Interviewer: This site mixes exposed aromatic and aliphatic side chains with amides and arginines. How does a small helical binder cover the greasy parts while still satisfying the polar groups between them?

Designer: That is the problem posed by our target, anaphase-promoting complex subunit 10 from Macrostomum lignano. The structures and outcomes we discuss are all computer predictions, with no binding measurements behind them.

Interviewer: The target sequence is: MKLKAQPDYDTQRDEKEGRLRDVSDQAIWWLSSCKPGYGVQNLMSDSLATYWQSDGPQPHLVNIQFRRKTAVCSLCVYVDFKQDESYTPSKLAVKAGNHFQDLEEVESVELLEPSGWVVIDLRSGGRPRRAFILQLVVLANHQNGRDTHLRRIKVLSLAAGGGSGVGDSQQGGGASSLAIFDKIR

The starting design, a minibinder of 71 residues, is: MKLSRKQELLEKYIKELAKEKPDEDKMDEYAEELYKQFEGEDDDEEVLEWIKDTFDNFFEMLKQGLIYPQQ

This is the structural model for those sequences.
Amino acid sequence: MKLKAQPDYDTQRDEKEGRLRDVSDQAIWWLSSCKPGYGVQNLMSDSLATYWQSDGPQPHLVNIQFRRKTAVCSLCVYVDFKQDESYTPSKLAVKAGNHFQDLEEVESVELLEPSGWVVIDLRSGGRPRRAFILQLVVLANHQNGRDTHLRRIKVLSLAAGGGSGVGDSQQGGGASSLAIFDKIR
Amino acid sequence: MKLSRKQELLEKYIKELAKEKPDEDKMDEYAEELYKQFEGEDDDEEVLEWIKDTFDNFFEMLKQGLIYPQQ
Repeated sequence: MKLKAQPDYDTQRDEKEGRLRDVSDQAIWWLSSCKPGYGVQNLMSDSLATYWQSDGPQPHLVNIQFRRKTAVCSLCVYVDFKQDESYTPSKLAVKAGNHFQDLEEVESVELLEPSGWVVIDLRSGGRPRRAFILQLVVLANHQNGRDTHLRRIKVLSLAAGGGSGVGDSQQGGGASSLAIFDKIR
Repeated sequence: MKLSRKQELLEKYIKELAKEKPDEDKMDEYAEELYKQFEGEDDDEEVLEWIKDTFDNFFEMLKQGLIYPQQ
């Protein structure tokens, strides 16, 4: 589908009014590539002057992995063709699933010289989509650019009162934690 | 929004691992501190399984050429 960026969109209004919550900090994020200093920290920063810059072949990926299955409403992405020109995405896809092997494309968008917030609706049948993993795929840039810029990403979920749900921790010794990391290497 | 401590520690671990000569003592420190970020959330077996699955997915994507070493 074709989406337009909304320069005046207030992504914080629904958050301030308590209807939506940015759950980006409940996930771990990993990028297909990035120029040093231009990584995930810039995607989560409220400074729209900074950006993630890819440094590798297309397609460029932003992987968002939640600890628990999470009900998501939308993925909001800030882009700025006026500043980024050939680094500006022109085609995006969003994949969702429970494991990287079962990711399915749930939305596809085309952008024409966007400047502002692109709001990608992830709801299914009007309800939040439940997923462990979201993957944003930058398939193409304007002007046949290779590398991409994204200046901010928000993952919006319905605001809900949640208890911590903290039970007794079964404190494993540090040795058991170190053993699993040794197997990973 | 600020990076979570979990995200910071994961990135430090992966960045060290991607070096030509990774410092294993630093990696162990990052891994130990990352594990501590889950204290009181879930039982230890669930936390360790999730961490293992996270790294398994990371290394599978590296093997498939879907992510690239960055330094």

Step one is M61Q, in the binder's third helix. The methionine rests against the target's N63 and F100. What happens?

Designer: Computed binding goes up, and this becomes the baseline. The glutamine forms hydrogen bonds with the target's W30 and N63. Elsewhere, binder F38 gains contact with target R67, while binder M1 loses some contacts. An amide probably suits this spot because it reaches about as far as methionine and can also pair with polar groups.

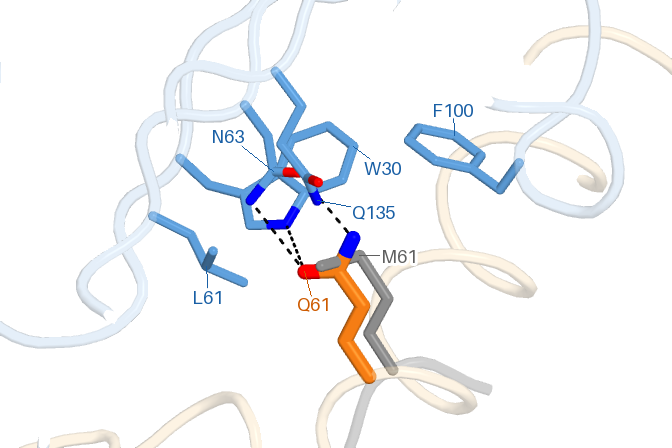
M61Q near target W30, N63 and F100, with the old side chain gray, the new one orange and target residues blue. Only one of the repeated predictions is pictured each time, with dashes for its possible hydrogen bonds; some don't hold up in repeat predictions, and the text doesn't count them.

Interviewer: Next is T54Q, on the same helix. The threonine touches target W30 and Q65, and hydrogen-bonds to the latter.

Designer: Computed binding goes down sharply, and the model cannot place the binder reliably. My inference is that a short side chain fits between these partners, whereas glutamine is too long.

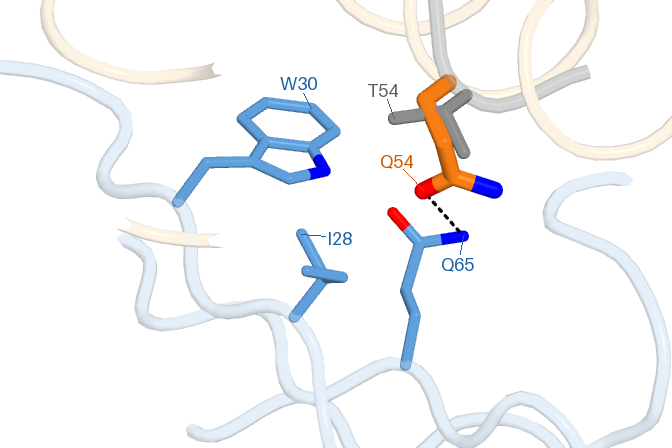
T54Q beside target I28, W30 and Q65.

Interviewer: What about D43Q, in the loop before the third helix? The aspartate only grazes target Q171 and G172.

Designer: It goes down a long way, leaving no trustworthy pose. Such faint contacts don't explain that. The aspartate may help shape the binder's loop, or its charge may matter.

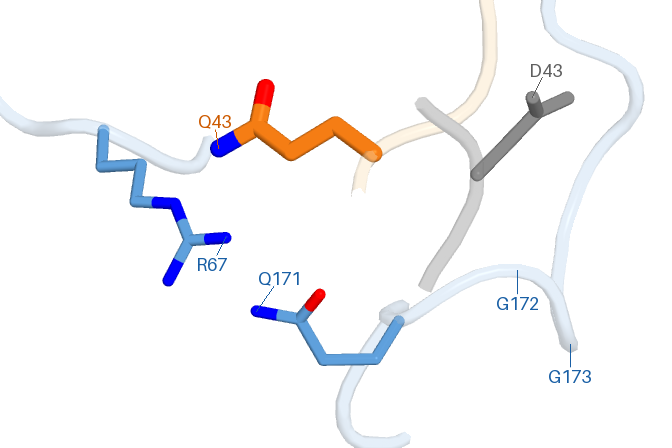
D43Q with target R67, Q171, G172 and G173.

Interviewer: D56P changes a residue in the third helix that has no lasting contact with the target.

Designer: Computed binding goes down steeply, and the complex becomes uncertain. Proline lacks the backbone hydrogen that a helix needs, so it probably distorts the helix carrying much of the interface.

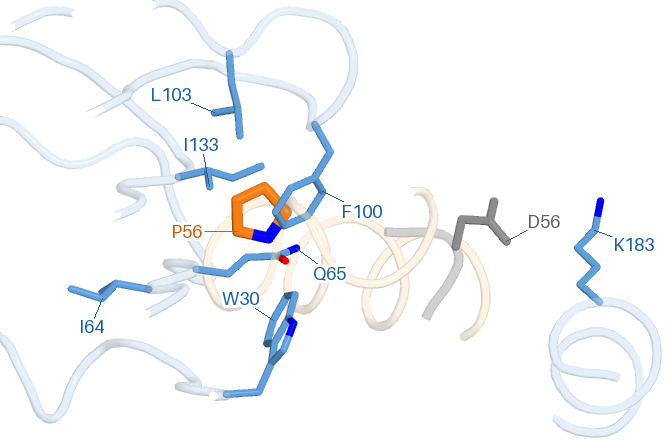
D56P laid onto the earlier pose, with target residues including W30, Q65 and F100.

Interviewer: D43F puts an aromatic ring where the aspartate brushes target Q171 and G172.

Designer: The result is a large drop in computed binding, with no dependable placement. Polar and hydrophobic replacements now fare alike, which suggests that losing the aspartate is the trouble.

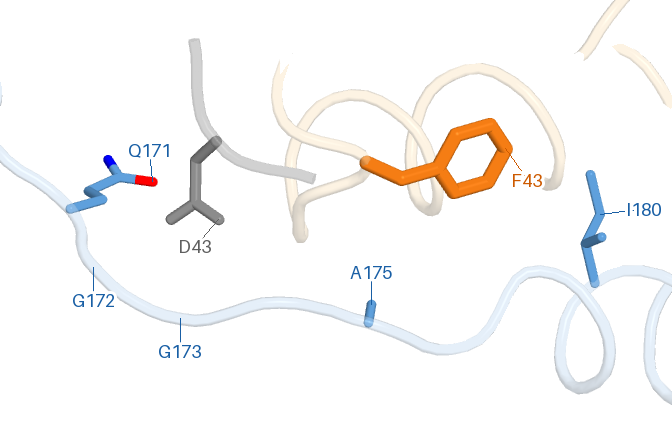
D43F laid onto the earlier pose, near target Q171, G172 and G173.

Interviewer: In the second helix, binder Y35 lies against target S177. How does Y35N do?

Designer: Computed binding goes far down, and no convincing complex emerges. Asparagine is much smaller, so it may give up both that contact and packing within the binder.

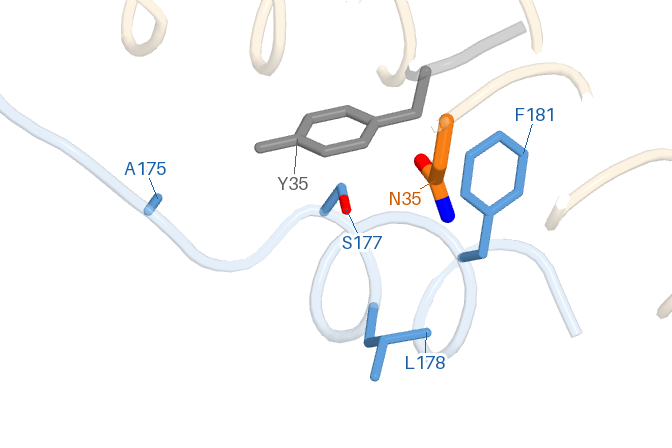
Y35N near target A175, S177, L178 and F181.

Interviewer: Binder N57, in the third helix, sits against target W30 and F100. What does N57W bring?

Designer: Computed binding goes down, and the binder adopts a different pose. The tryptophan touches target F100 and Q101 but no longer W30. Its ring system seems unable to take over the place of a small amide.

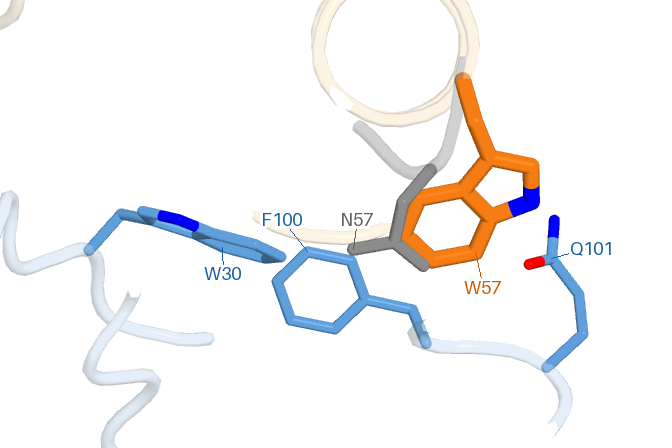
N57W with target W30, F100 and Q101, the old binder laid onto the new pose.

Interviewer: L66H is in the binder's tail, where the leucine contacts the target's L61.

Designer: Down goes computed binding, by a wide margin. Histidine still reaches that target leucine, but binder Q61 loses its hydrogen bond to target N63, and binder W50 and N57 lose contact with target F66 and W30, respectively. A more polar ring may sit poorly here and shift the neighboring helix.

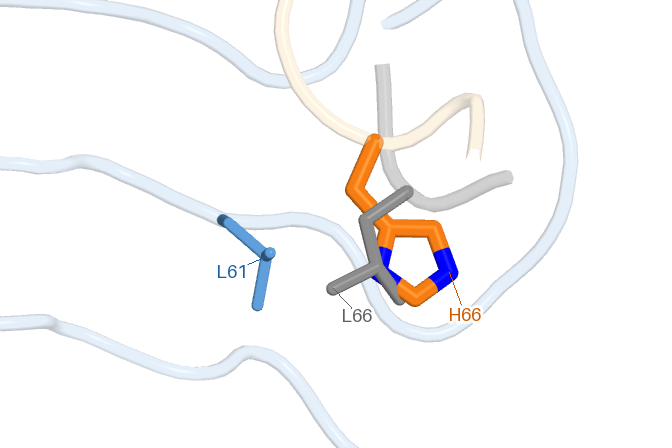
L66H next to target L61.

Interviewer: Farther along the tail, binder Q70 lightly touches target C34 and D55. And Q70N?

Designer: Computed binding stays about level, so the baseline keeps glutamine. The asparagine hydrogen-bonds to the backbone of target C34. On a presumably mobile tail, that bond may simply replace one with water.

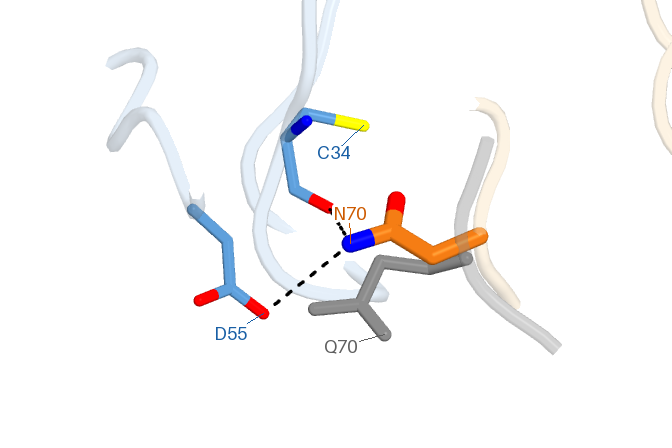
Q70N beside target C34 and D55.

Interviewer: Q61E swaps amide for acid at the binder position that hydrogen-bonds to target W30 and N63.

Designer: That sends computed binding down heavily, and the pose is no longer credible. Glutamate has nearly the same shape, but it cannot donate a hydrogen bond, and sheltering its charge beside aromatic rings is probably costly.

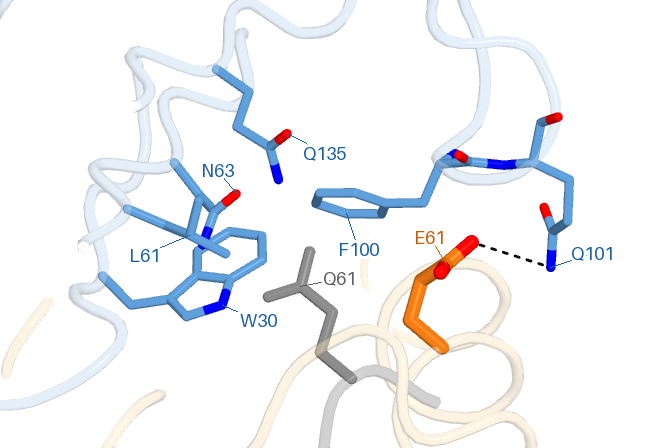
Q61E among target residues including W30, N63 and F100.

Interviewer: Binder F58, also in the third helix, leans on target W30. What comes of F58R?

Designer: Computed binding goes down greatly, with no settled arrangement of the chains. Arginine can stack on tryptophan, but here it likely brings charge into a patch better served by a nonpolar ring.

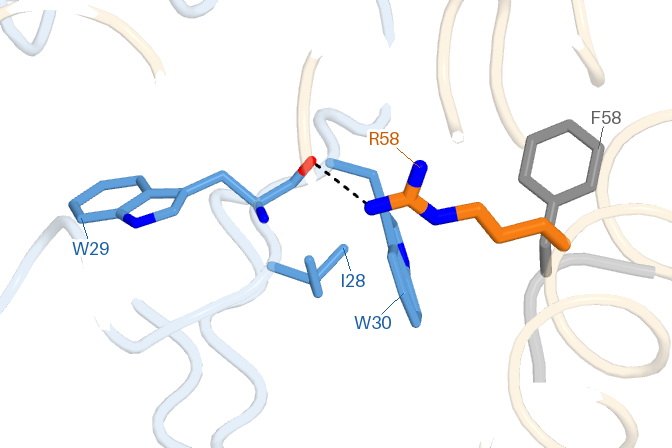
F58R near target I28, W29 and W30.

Interviewer: N57L replaces the asparagine next to target W30 and F100 with a hydrophobic residue of similar size.

Designer: It goes down markedly, and the model finds no reliable fit. Bulk alone therefore seems insufficient to explain this position. Both leucine and tryptophan remove the amide, which may be needed even between aromatic neighbors.

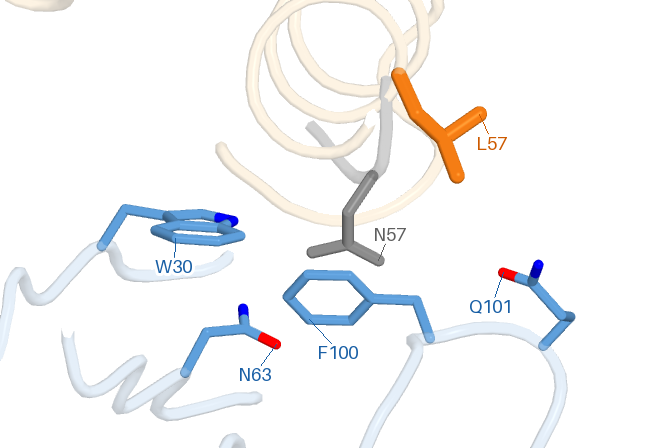
N57L laid onto the earlier pose, with target W30, N63, F100 and Q101.

Interviewer: And Q61L, again at the glutamine bonded to target W30 and N63?

Designer: Computed binding goes down substantially. The leucine touches target F100 and makes neither hydrogen bond. Binder I14 gains contact with target W30, but binder W50 loses its hold on target F66, and binder T54 its packing against target Q65. Since glutamine outperforms methionine, glutamate and leucine, the position appears to want a neutral hydrogen-bonding group.

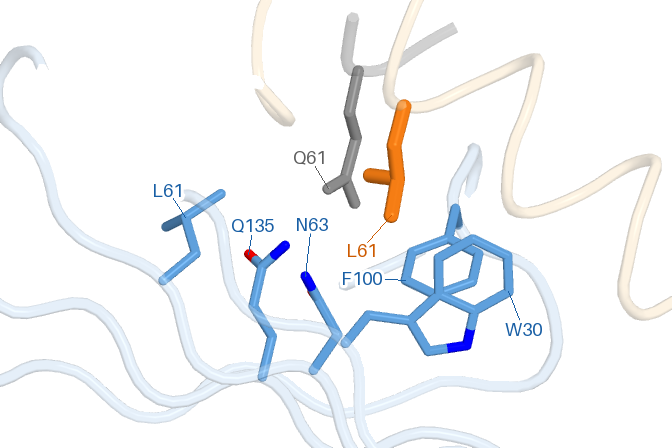
Q61L with target W30, L61, N63, F100 and Q135.

Interviewer: F58W enlarges the binder's ring that rests on target W30.

Designer: Computed binding goes down sharply, and the binder's position becomes doubtful. Being aromatic is apparently not enough. Tryptophan and arginine are both longer and more polar than phenylalanine, so the space may be snug and hydrophobic.

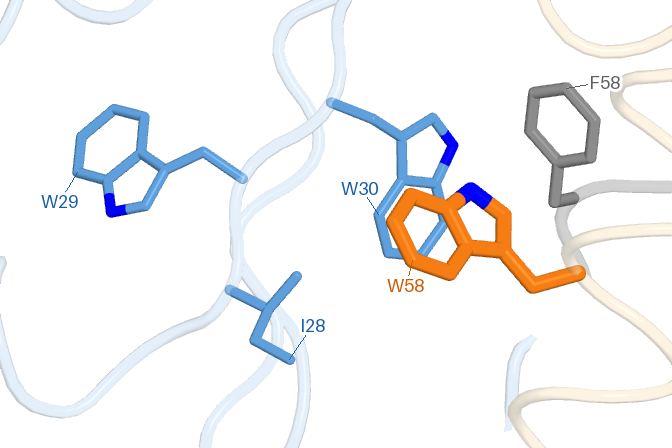
F58W laid onto the earlier pose, beside target I28, W29 and W30.

Interviewer: F38Y adds a hydroxyl to a ring in the second helix that lies against target R67.

Designer: Computed binding goes up strongly, making this the baseline, with M61Q retained. The tyrosine still lies against R67. Binder Q7 gains contact with target V40, and binder E24 with target R185, while binder T54 loses its hydrogen bond to target Q65. Tyrosine may suit the polar surroundings of an arginine better, but no hydrogen bond from its hydroxyl appears, and the local contacts don't account for so large a gain.

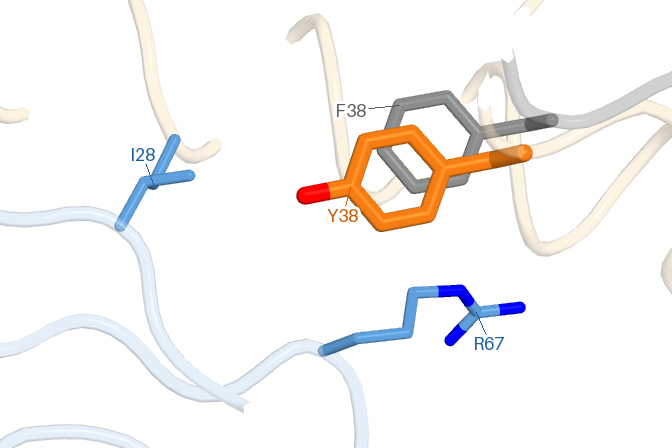
F38Y with target I28 and R67.

Interviewer: At the binder's amino terminus, M1 touches target M44. What does M1G do?

Designer: It takes computed binding down a great deal. Glycine keeps no stable contact, and binder T54 loses touch with target W30 while regaining its hydrogen bond to Q65. The methionine probably anchors this end of the binder through hydrophobic contact.

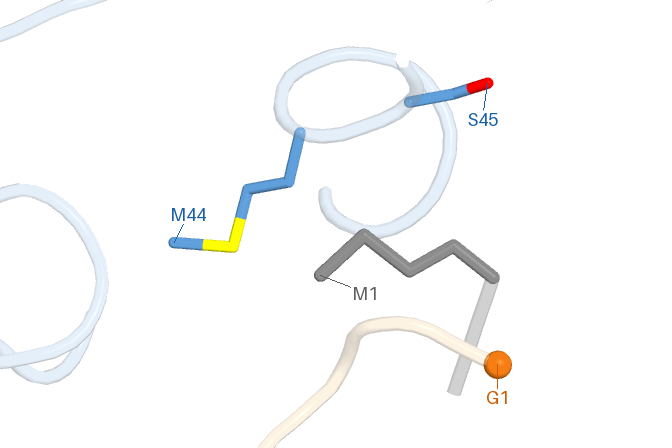
M1G near target M44 and S45.

Interviewer: In the current baseline, binder D43 hydrogen-bonds to the backbone of target Q170. How does D43A fare?

Designer: Computed binding goes far down. Alanine has no persistent partner, and binder E24, W50 and L66 lose contact with target R185, Q65 and F100, respectively. Together with the glutamine and phenylalanine results, this suggests that the carboxylate helps position the binder, perhaps by organizing its loop.

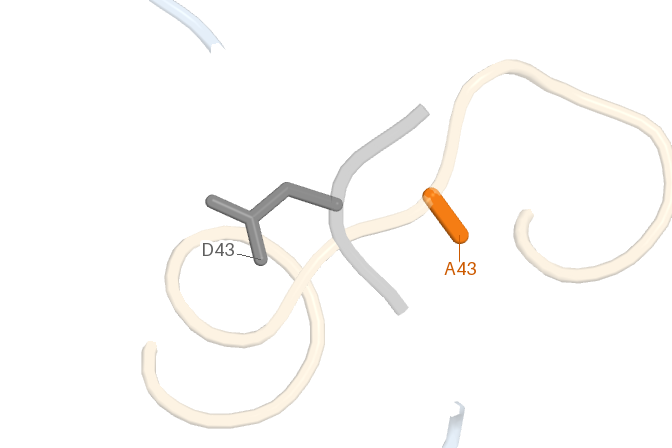
D43A, with the old binder laid onto the new pose and no target residue close enough to draw.

Interviewer: Which design comes out best overall?

Designer: The one carrying M61Q and F38Y. Its computed binding is far above that of the start, and its interface is predicted with confidence. Its sequence is: MKLSRKQELLEKYIKELAKEKPDEDKMDEYAEELYKQYEGEDDDEEVLEWIKDTFDNFFEQLKQGLIYPQQ

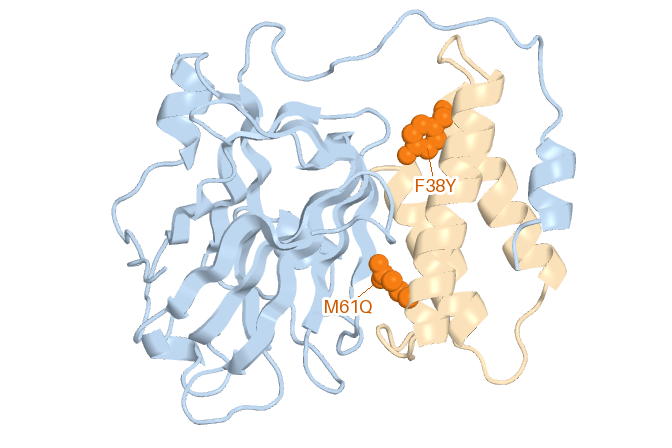
The final complex, with the target pale blue, the binder pale orange and the side chains that differ from the start as orange spheres.

Interviewer: So what does this target want from a binder?

Designer: The predictions favor a helix laid across the target's W30, Q65 and F100, with closely fitted side chains. On the binder, that means a short threonine at 54, phenylalanine at 58, and neutral amides at 57 and 61. In the final model, binder N57 hydrogen-bonds to target Q65 and the backbone of F100, while binder Q61 bonds to target W30 and N63. Binder W50 spans target I28, Q65, F66, R67 and F132, though no mutation tests it.

Around that center, the predictions favor tyrosine at binder position 38 against target R67, methionine at 1 against target M44, and keeping the binder's Y35, D43 and L66. Position 70 accepts either amide. They disfavor extra bulk at 54, 57 or 58, charge at 58 or 61, and proline within the third helix. They also disfavor trading the amides at 57 and 61 for hydrophobic side chains, however greasy the neighboring target surface looks.